# Editing a minibinder against Asp-hemolysin

Target, Asp-hemolysin: MASVQAYAQWVTVHLINSMSSETLSIQNASLSWGKWYKDGDKDAEITSEDVQQKTAPPGGSVNVNSCGRSDASSGTTGGFDLYDGNTKIGRVHWDCPWGSKTNDFDVGERNKNYWVEIGTWNKYGGAIGTVDVEVGRKR

Starting binder: DEERIERLLELLRMMVEFHREELGVTDPEELRERIFNDVKYEGHSDDFAGYSDDEIMDLIRIVV

In silico complex, binder last:
């Protein structure tokens, strides 16, 4: 049986804002398990409020990161809402359980005036990894 | 059933290895307590649905 490493369960949501004039923002960030962390540093925990201050300018991108805790056999489960000003675009949600279980990633509660495209992610045997989530306005 | 129990024991063995190798926990009683807490409070309780706390600890004692 192979040894399990700390922080083996993680997700990075790479938010890509393809809107030409609107800022992509985050609300209602929460986790059932795990922690949020600073880009590139799983030891640097940040708060849900820190996540909610992240934005992507028109044509830009931003990362949101979560992993399990290092001192328990913990995965990460949670999500956040995507906003254009006061208009909700949808809700990002993931489940990345500890212990060689199946992962899940989705964007629900979608607003018909926006499109969302979800890139590839790992369903089995490890971390979800980095998921591209691209958002734009419908014509 | 027997397949479910084997999957649960495999999960518990992985937890034992993690606490020993990554966290350096060597005391058997501390191992059992940490694993029990992970089962109850760190997102594993659905895997053990239908088992009492005593039954969960009995399974833990098989691997520690």
């Amino acid at each position: 049986m192979a040894s399990v490493q700390a922080y083996a369960q993680w997700v990075t949501v790479h938010l890509i804002n393809s809107m030409s004039s609107e800022t992509l923002s985050i609300q209602n960030a929460s986790l059932s398990w795990g922690k949020w962390y600073k880009d590139g540093d799983k030891d640097a925990e940040i708060t849900s409020e820190d996540v909610q201050q992240k934005t992507a300018p028109p044509g830009g991108s931003v990362n949101v990161n979560s992993c399990g805790r290092s001192d328990a056999s913990s995965g990460t489960t949670g999500g956040f809402d995507l906003y254009d000003g006061n208009t909700k675009i949808g809700r990002v949600h993931w489940d990345c359980p500890w212990g060689s279980k199946t992962n899940d990633f989705d964007v629900g509660e979608r607003n018909k005036n926006y499109w969302v495209e979800i890139g590839t992610w790992n369903k089995y045997g490890g971390a979800i990894g980095t998921v591209d989530v691209e958002v734009g306005r419908k014509r | 059933d027997e397949e479910r129990i084997e999957r649960l024991l495999e999960l518990l063995r992985m937890m034992v290895e993690f606490h020993r190798e990554e966290l350096g926990v060597t005391d058997p009683e501390e191992l059992r307590e940490r694993i029990f807490n992970d089962v109850k409070y760190e997102g594993h309780s659905d895997d053990f649905a239908g088992y009492s706390d005593d039954e969960i600890m009995d399974l833990i004692r098989i691997v520690v």

All structures and binding effects described here are predictions, and none has been measured.

## E to M at position 17 and E to K at position 42

This pair is worth a look, because it is predicted to impair binding relative to the starting design, our incumbent. Binder E17, in helix 1, has no stable target contact, while E42, in helix 3, rests against target A72. The variant cannot be placed reliably on the target, and neither edit can be blamed individually.

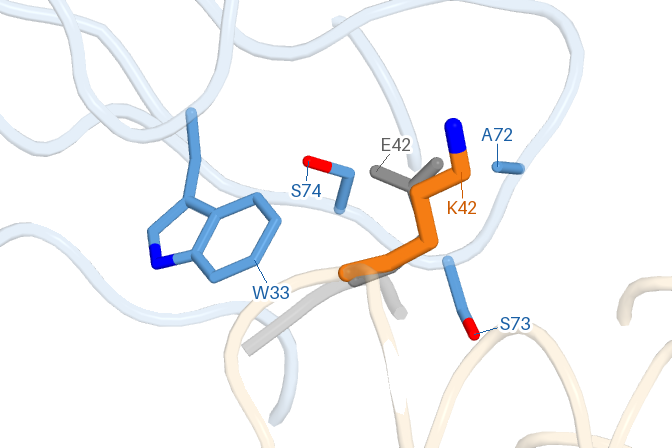
E to K at position 42, with the old side chain gray, the new one orange, and target W33, A72, S73 and S74 blue. Each close-up shows one of several predicted models, with close polar atoms joined by dashes; some don't hold up in repeat predictions, and the text doesn't count them.

## M to I at position 15

Status of this helix 1 edit: predicted affinity is about level with the incumbent. Methionine packs against target W98; isoleucine does too and adds target S73, to which binder H44 gains a hydrogen bond. The extra contacts bring no clear benefit, so the incumbent stays.

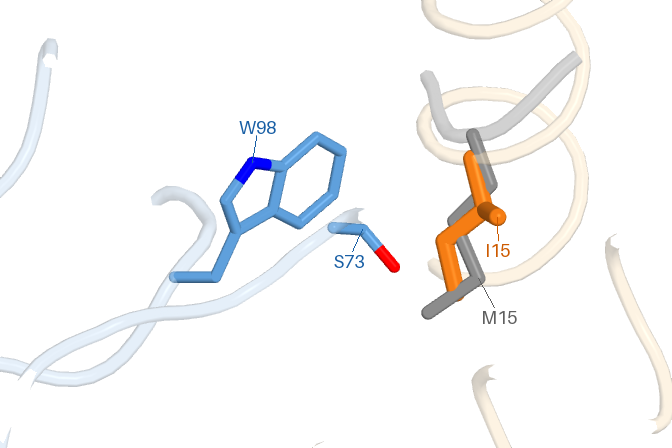
M to I at position 15, with target S73 and W98.

## D to S at position 38

Our model suggests that this edit severely hinders recognition. From helix 2, D38 lies against target A72 and S73, hydrogen bonding to the latter's backbone and side chain. Serine leaves the binding arrangement uncertain, probably because its short hydroxyl side chain cannot replace the carboxylate's bonds.

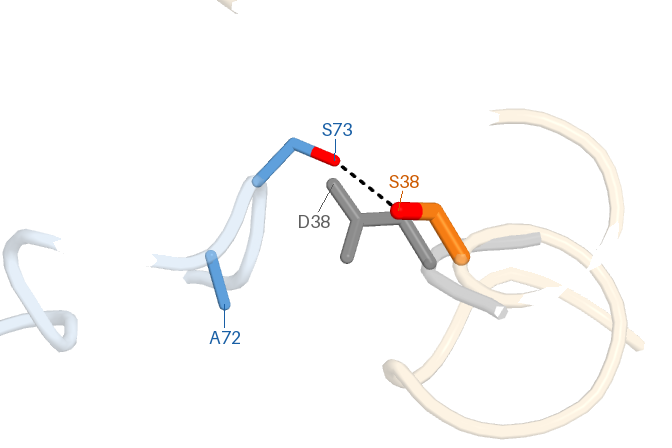
D to S at position 38, with target A72 and S73.

## R to Y at position 13

This edit merits a look, because it hardly moves predicted binding. Neither side chain engages the target consistently from this spot in helix 1, which may explain the tolerance. The incumbent keeps arginine.

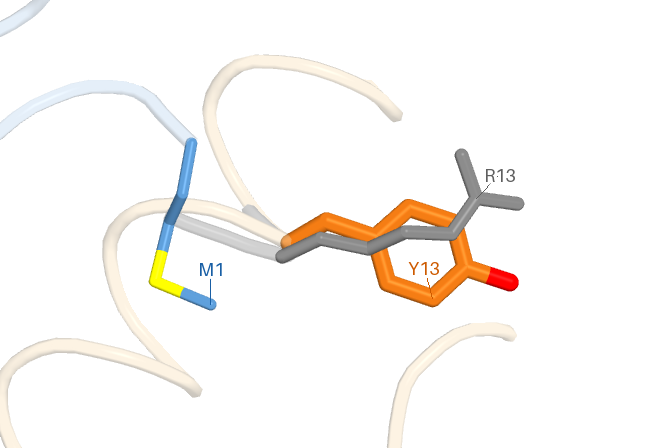
R to Y at position 13, with target M1.

## E to P at position 21

Status of this edit: modelled affinity falls below the incumbent's. E21 only grazes target S3, yet the proline variant has no dependable placement. Proline lacks a backbone amide hydrogen and may distort helix 1.

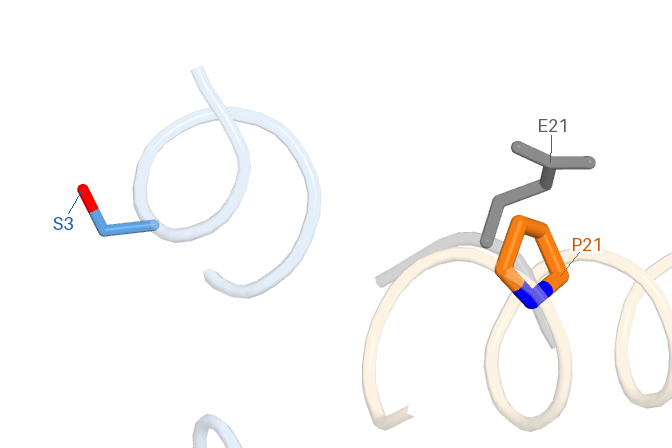
E to P at position 21, with target S3.

## L to V at position 23

Our model suggests that this helix 1 edit enhances recognition, making the variant the incumbent. Both side chains pack against target D71. Elsewhere, binder M14 gains target V4, binder E42 gains target S74, and binder E22 hydrogen bonds to the backbone of target A6, although binder H44 loses its bond to target K101. The smaller valine may let the helix settle more favorably.

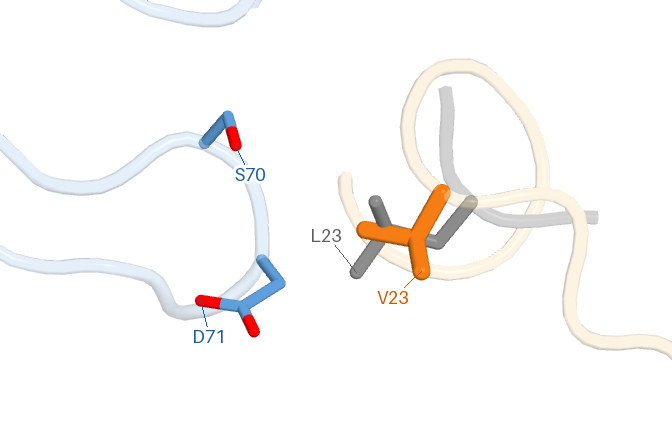
L to V at position 23, with target S70 and D71.

## M to T at position 14

This edit is worth a look, because it impairs computed binding. From helix 1, methionine spans target V4, W98 and G99, whereas threonine reaches only W98. A long, flexible, nonpolar side chain seems better suited here, and M14 stays.

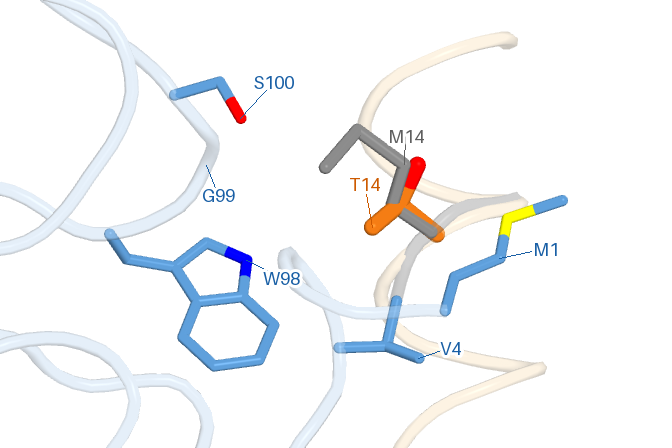
M to T at position 14, with target M1, V4, W98, G99 and S100.

## Y to L at position 41

Status of this loop edit: predicted affinity improves, and the variant becomes the incumbent. Tyrosine merely brushes target W33, while leucine packs against it and target S74. Binder H44 also gains W33, and binder E42 trades target A72 and S74 for S32. The compact leucine plausibly fits beside the tryptophan more snugly.

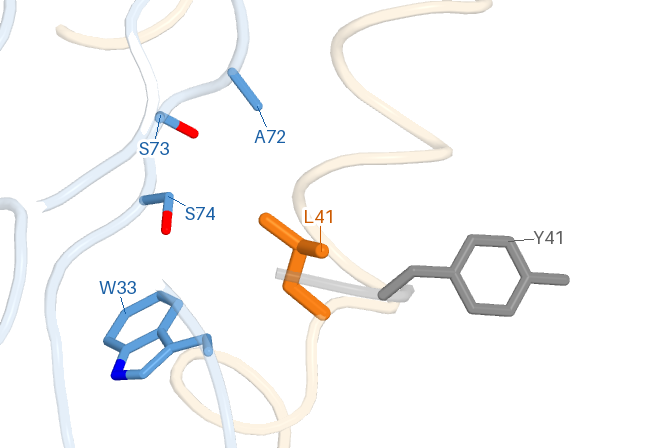
Y to L at position 41, with target W33, A72, S73 and S74.

## L to F at position 11

Our model suggests that this helix 1 edit greatly hinders recognition. Leucine contacts target W98, and phenylalanine extends to G99 and K101 as well. Binder M15 gains target S73, but binder L41 loses target S74. Despite touching more, the ring may be too bulky to preserve the fit.

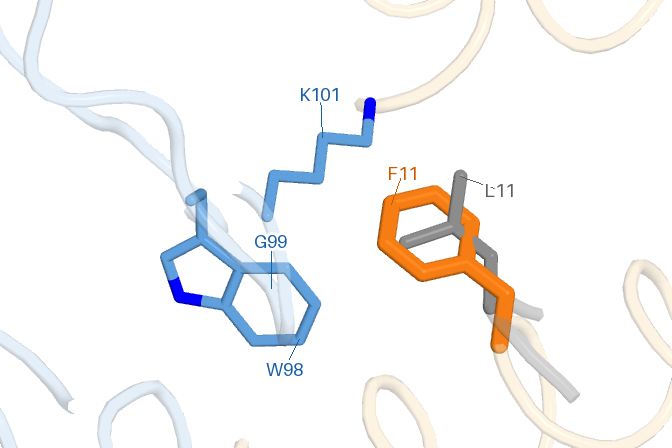
L to F at position 11, with target W98, G99 and K101.

## R to F at position 34

This edit deserves a look, because it sharply impairs predicted binding. R34, in helix 2, only skims target D71; phenylalanine makes no lasting contact, and binder L41 loses target W33 and S74. Arginine's positive charge may complement D71 even without close contact.

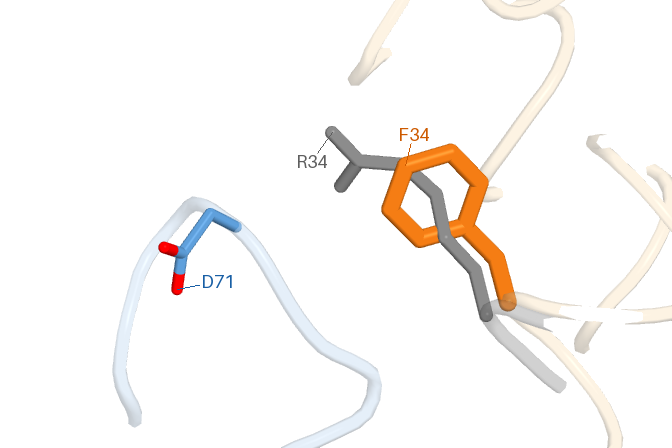
R to F at position 34, with target D71.

## E to R at position 22

Status of this helix 1 edit: computed affinity drops far below the incumbent's. Glutamate packs against target Q5 and hydrogen bonds to the backbone of A6, while arginine only grazes target V4 and A6. The likely cause is that arginine's side chain cannot accept a hydrogen bond from a backbone amide.

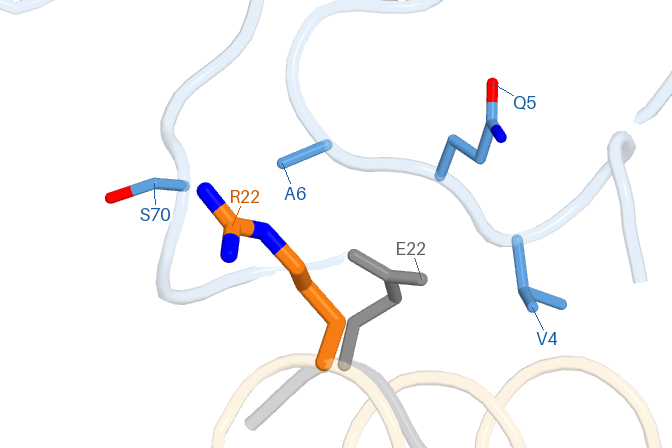
E to R at position 22, with target V4, Q5, A6 and S70.

## E to K at position 42

Our model suggests that this edit, now made alone, strongly hinders recognition. Glutamate rests on target S32, but lysine scarcely reaches target W33, which binder L41 no longer packs against. Changing the side chain's charge and shape apparently unsettles this patch.

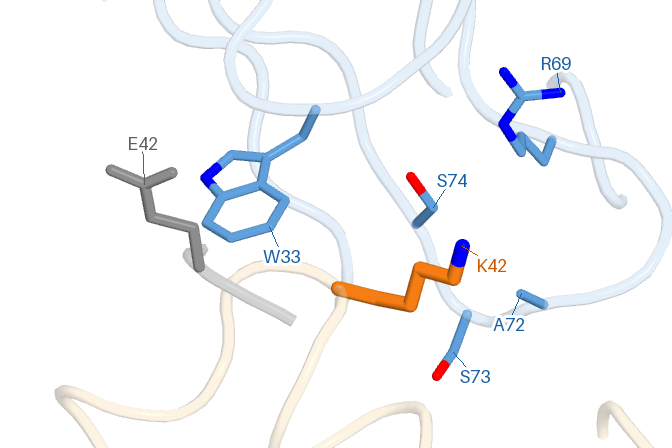
E to K at position 42, with the old binder laid onto the new pose and target W33, R69, A72, S73 and S74 drawn.

## L to A at position 8 and M to I at position 15

This helix 1 pair is worth a look, because it improves predicted binding, and both edits enter the incumbent. Position 8 has no stable target contact before or after, while isoleucine at 15 again adds target S73 to W98. Isoleucine alone made little difference on an earlier design and alanine is untested alone, so credit cannot be divided.

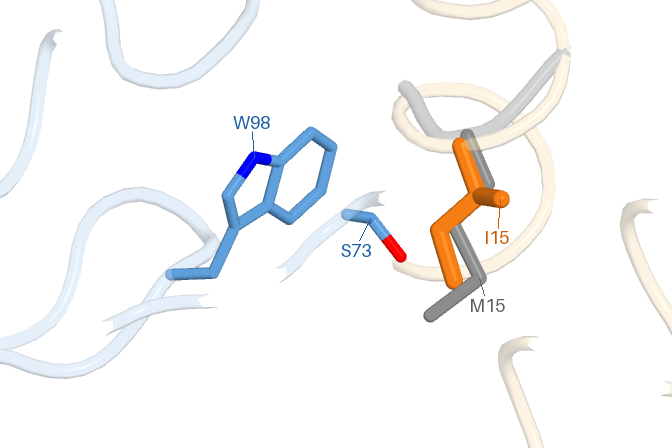
M to I at position 15, with target S73 and W98.

## H to S at position 44

Status of this helix 3 edit: predicted affinity is greatly diminished. Histidine packs against target W33 and W98 and hydrogen bonds to the backbone and side chain of target S73. With serine, no convincing complex emerges, presumably because it lacks both the ring and the reach.

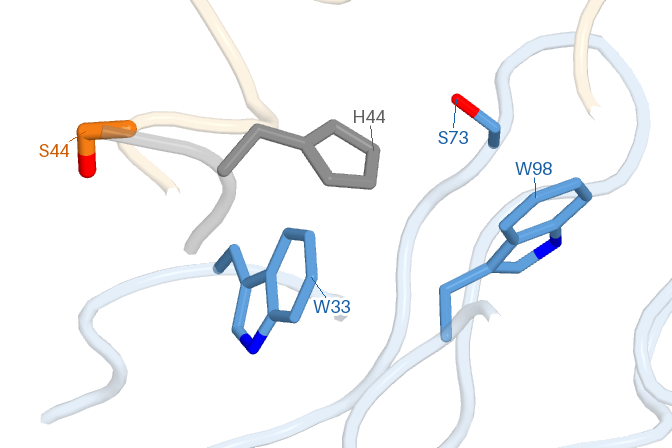
H to S at position 44, with the variant laid onto the earlier design's pose and target W33, S73 and W98 drawn.

## E to D at position 42

Our model suggests that this edit badly hinders recognition. Aspartate keeps the charge but is one carbon shorter, and packing against target S32 fades to a light touch. Negative charge alone is evidently not enough.

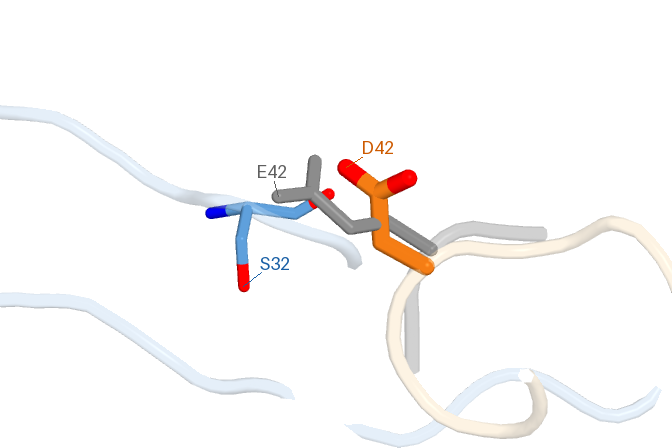
E to D at position 42, with target S32.

## V to I at position 23

This edit repays a look, because it severely impairs modelled binding. Isoleucine still contacts target D71, but binder F18 loses target V4, and binder L41 loses target W33 and S74. Since leucine also trails valine, an extra carbon here may push the binder out of position.

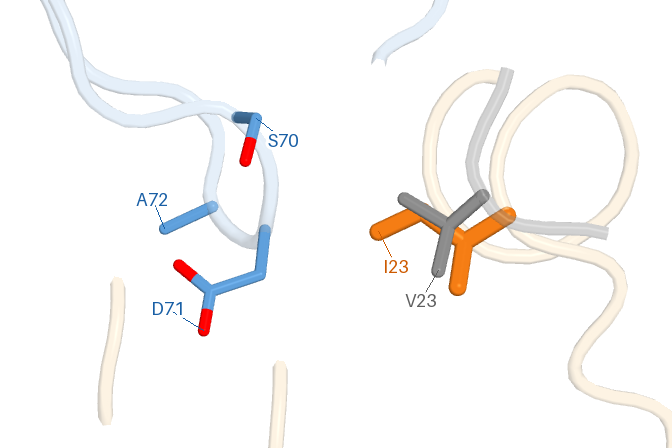
V to I at position 23, with target S70, D71 and A72.

## L to A at position 11

Status of this edit: expected affinity is far below the incumbent's. Leucine's packing against target W98 gives way to an uncertain binding arrangement. Alanine is probably too small, which, with the phenylalanine result, suggests a narrow size preference.

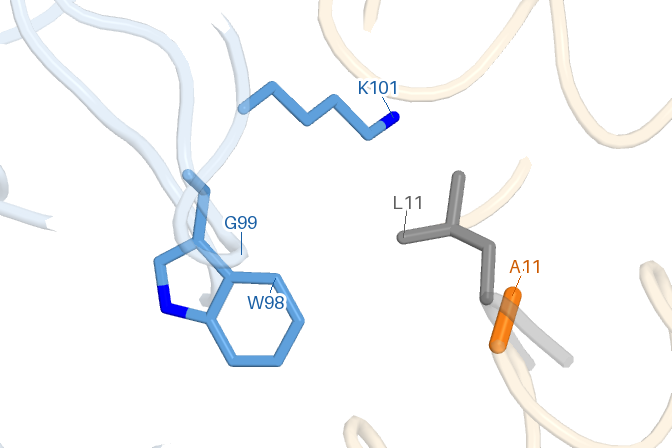
L to A at position 11, with target W98, G99 and K101.

## E to N at position 42

Our model suggests that this edit greatly hinders recognition. Asparagine contacts target S74 instead of S32. Binder F18 gains target A6 and binder R34 hydrogen bonds to the backbone of target D71, but binder L41 and H44 both leave target W33, and L41 loses S74 too. Glutamate's length and charge together may keep this region seated.

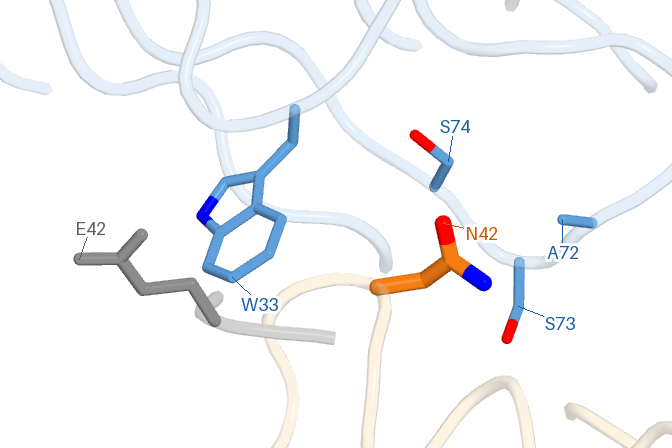
E to N at position 42, with the old binder laid onto the new pose and target W33, A72, S73 and S74 drawn.

## D to R at position 47

This helix 3 edit is worth a look, because it sharply impairs predicted binding. Aspartate forms a salt bridge with target K101, whereas arginine finds no stable partner and probably repels the lysine. Binder E42 also loses target S32, though binder F18 gains target A6.

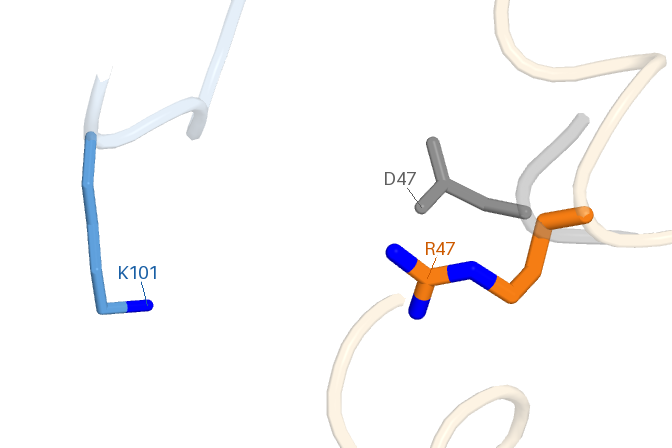
D to R at position 47, with target K101.

## What this target wants from a binder

The best design carries L to A at position 8, M to I at 15, L to V at 23 and Y to L at 41. It is predicted to bind far better than the start, through a confidently modelled interface.

Final binder: DEERIERALELLRMIVEFHREEVGVTDPEELRERIFNDVKLEGHSDDFAGYSDDEIMDLIRIVV

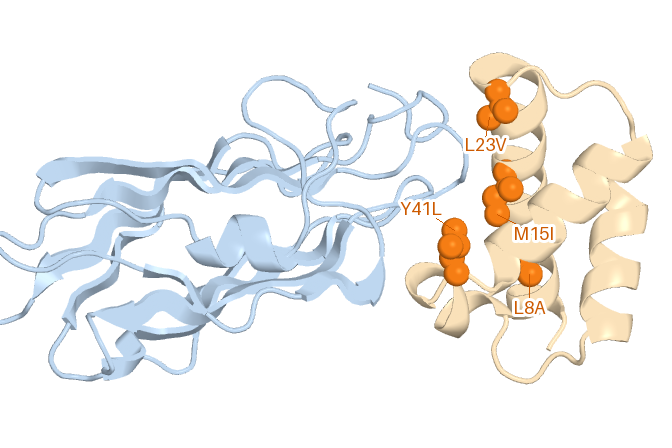
The final complex, with the target pale blue, the binder pale orange and side chains that differ from the start as orange spheres.

The predictions favor nonpolar cover for target W98, supplied by binder L11, M14, I15 and F18, with a medium-sized side chain at 11 and a long one at 14. They also favor compact valine at 23 against target D71, and leucine at 41 against target W33 and S74.

Among polar contacts, they favor binder D38 and H44 hydrogen bonding to target S73, with the histidine ring meeting both target tryptophans. Acidic side chains suit binder position 22, by the backbone of target A6, and 47, opposite target K101. Position 42 prefers glutamate specifically, beside target S32.

The predictions argue against shortening these polar side chains or reversing their charges, adding bulk at 11 or 23, placing proline at 21, and swapping binder R34 for phenylalanine.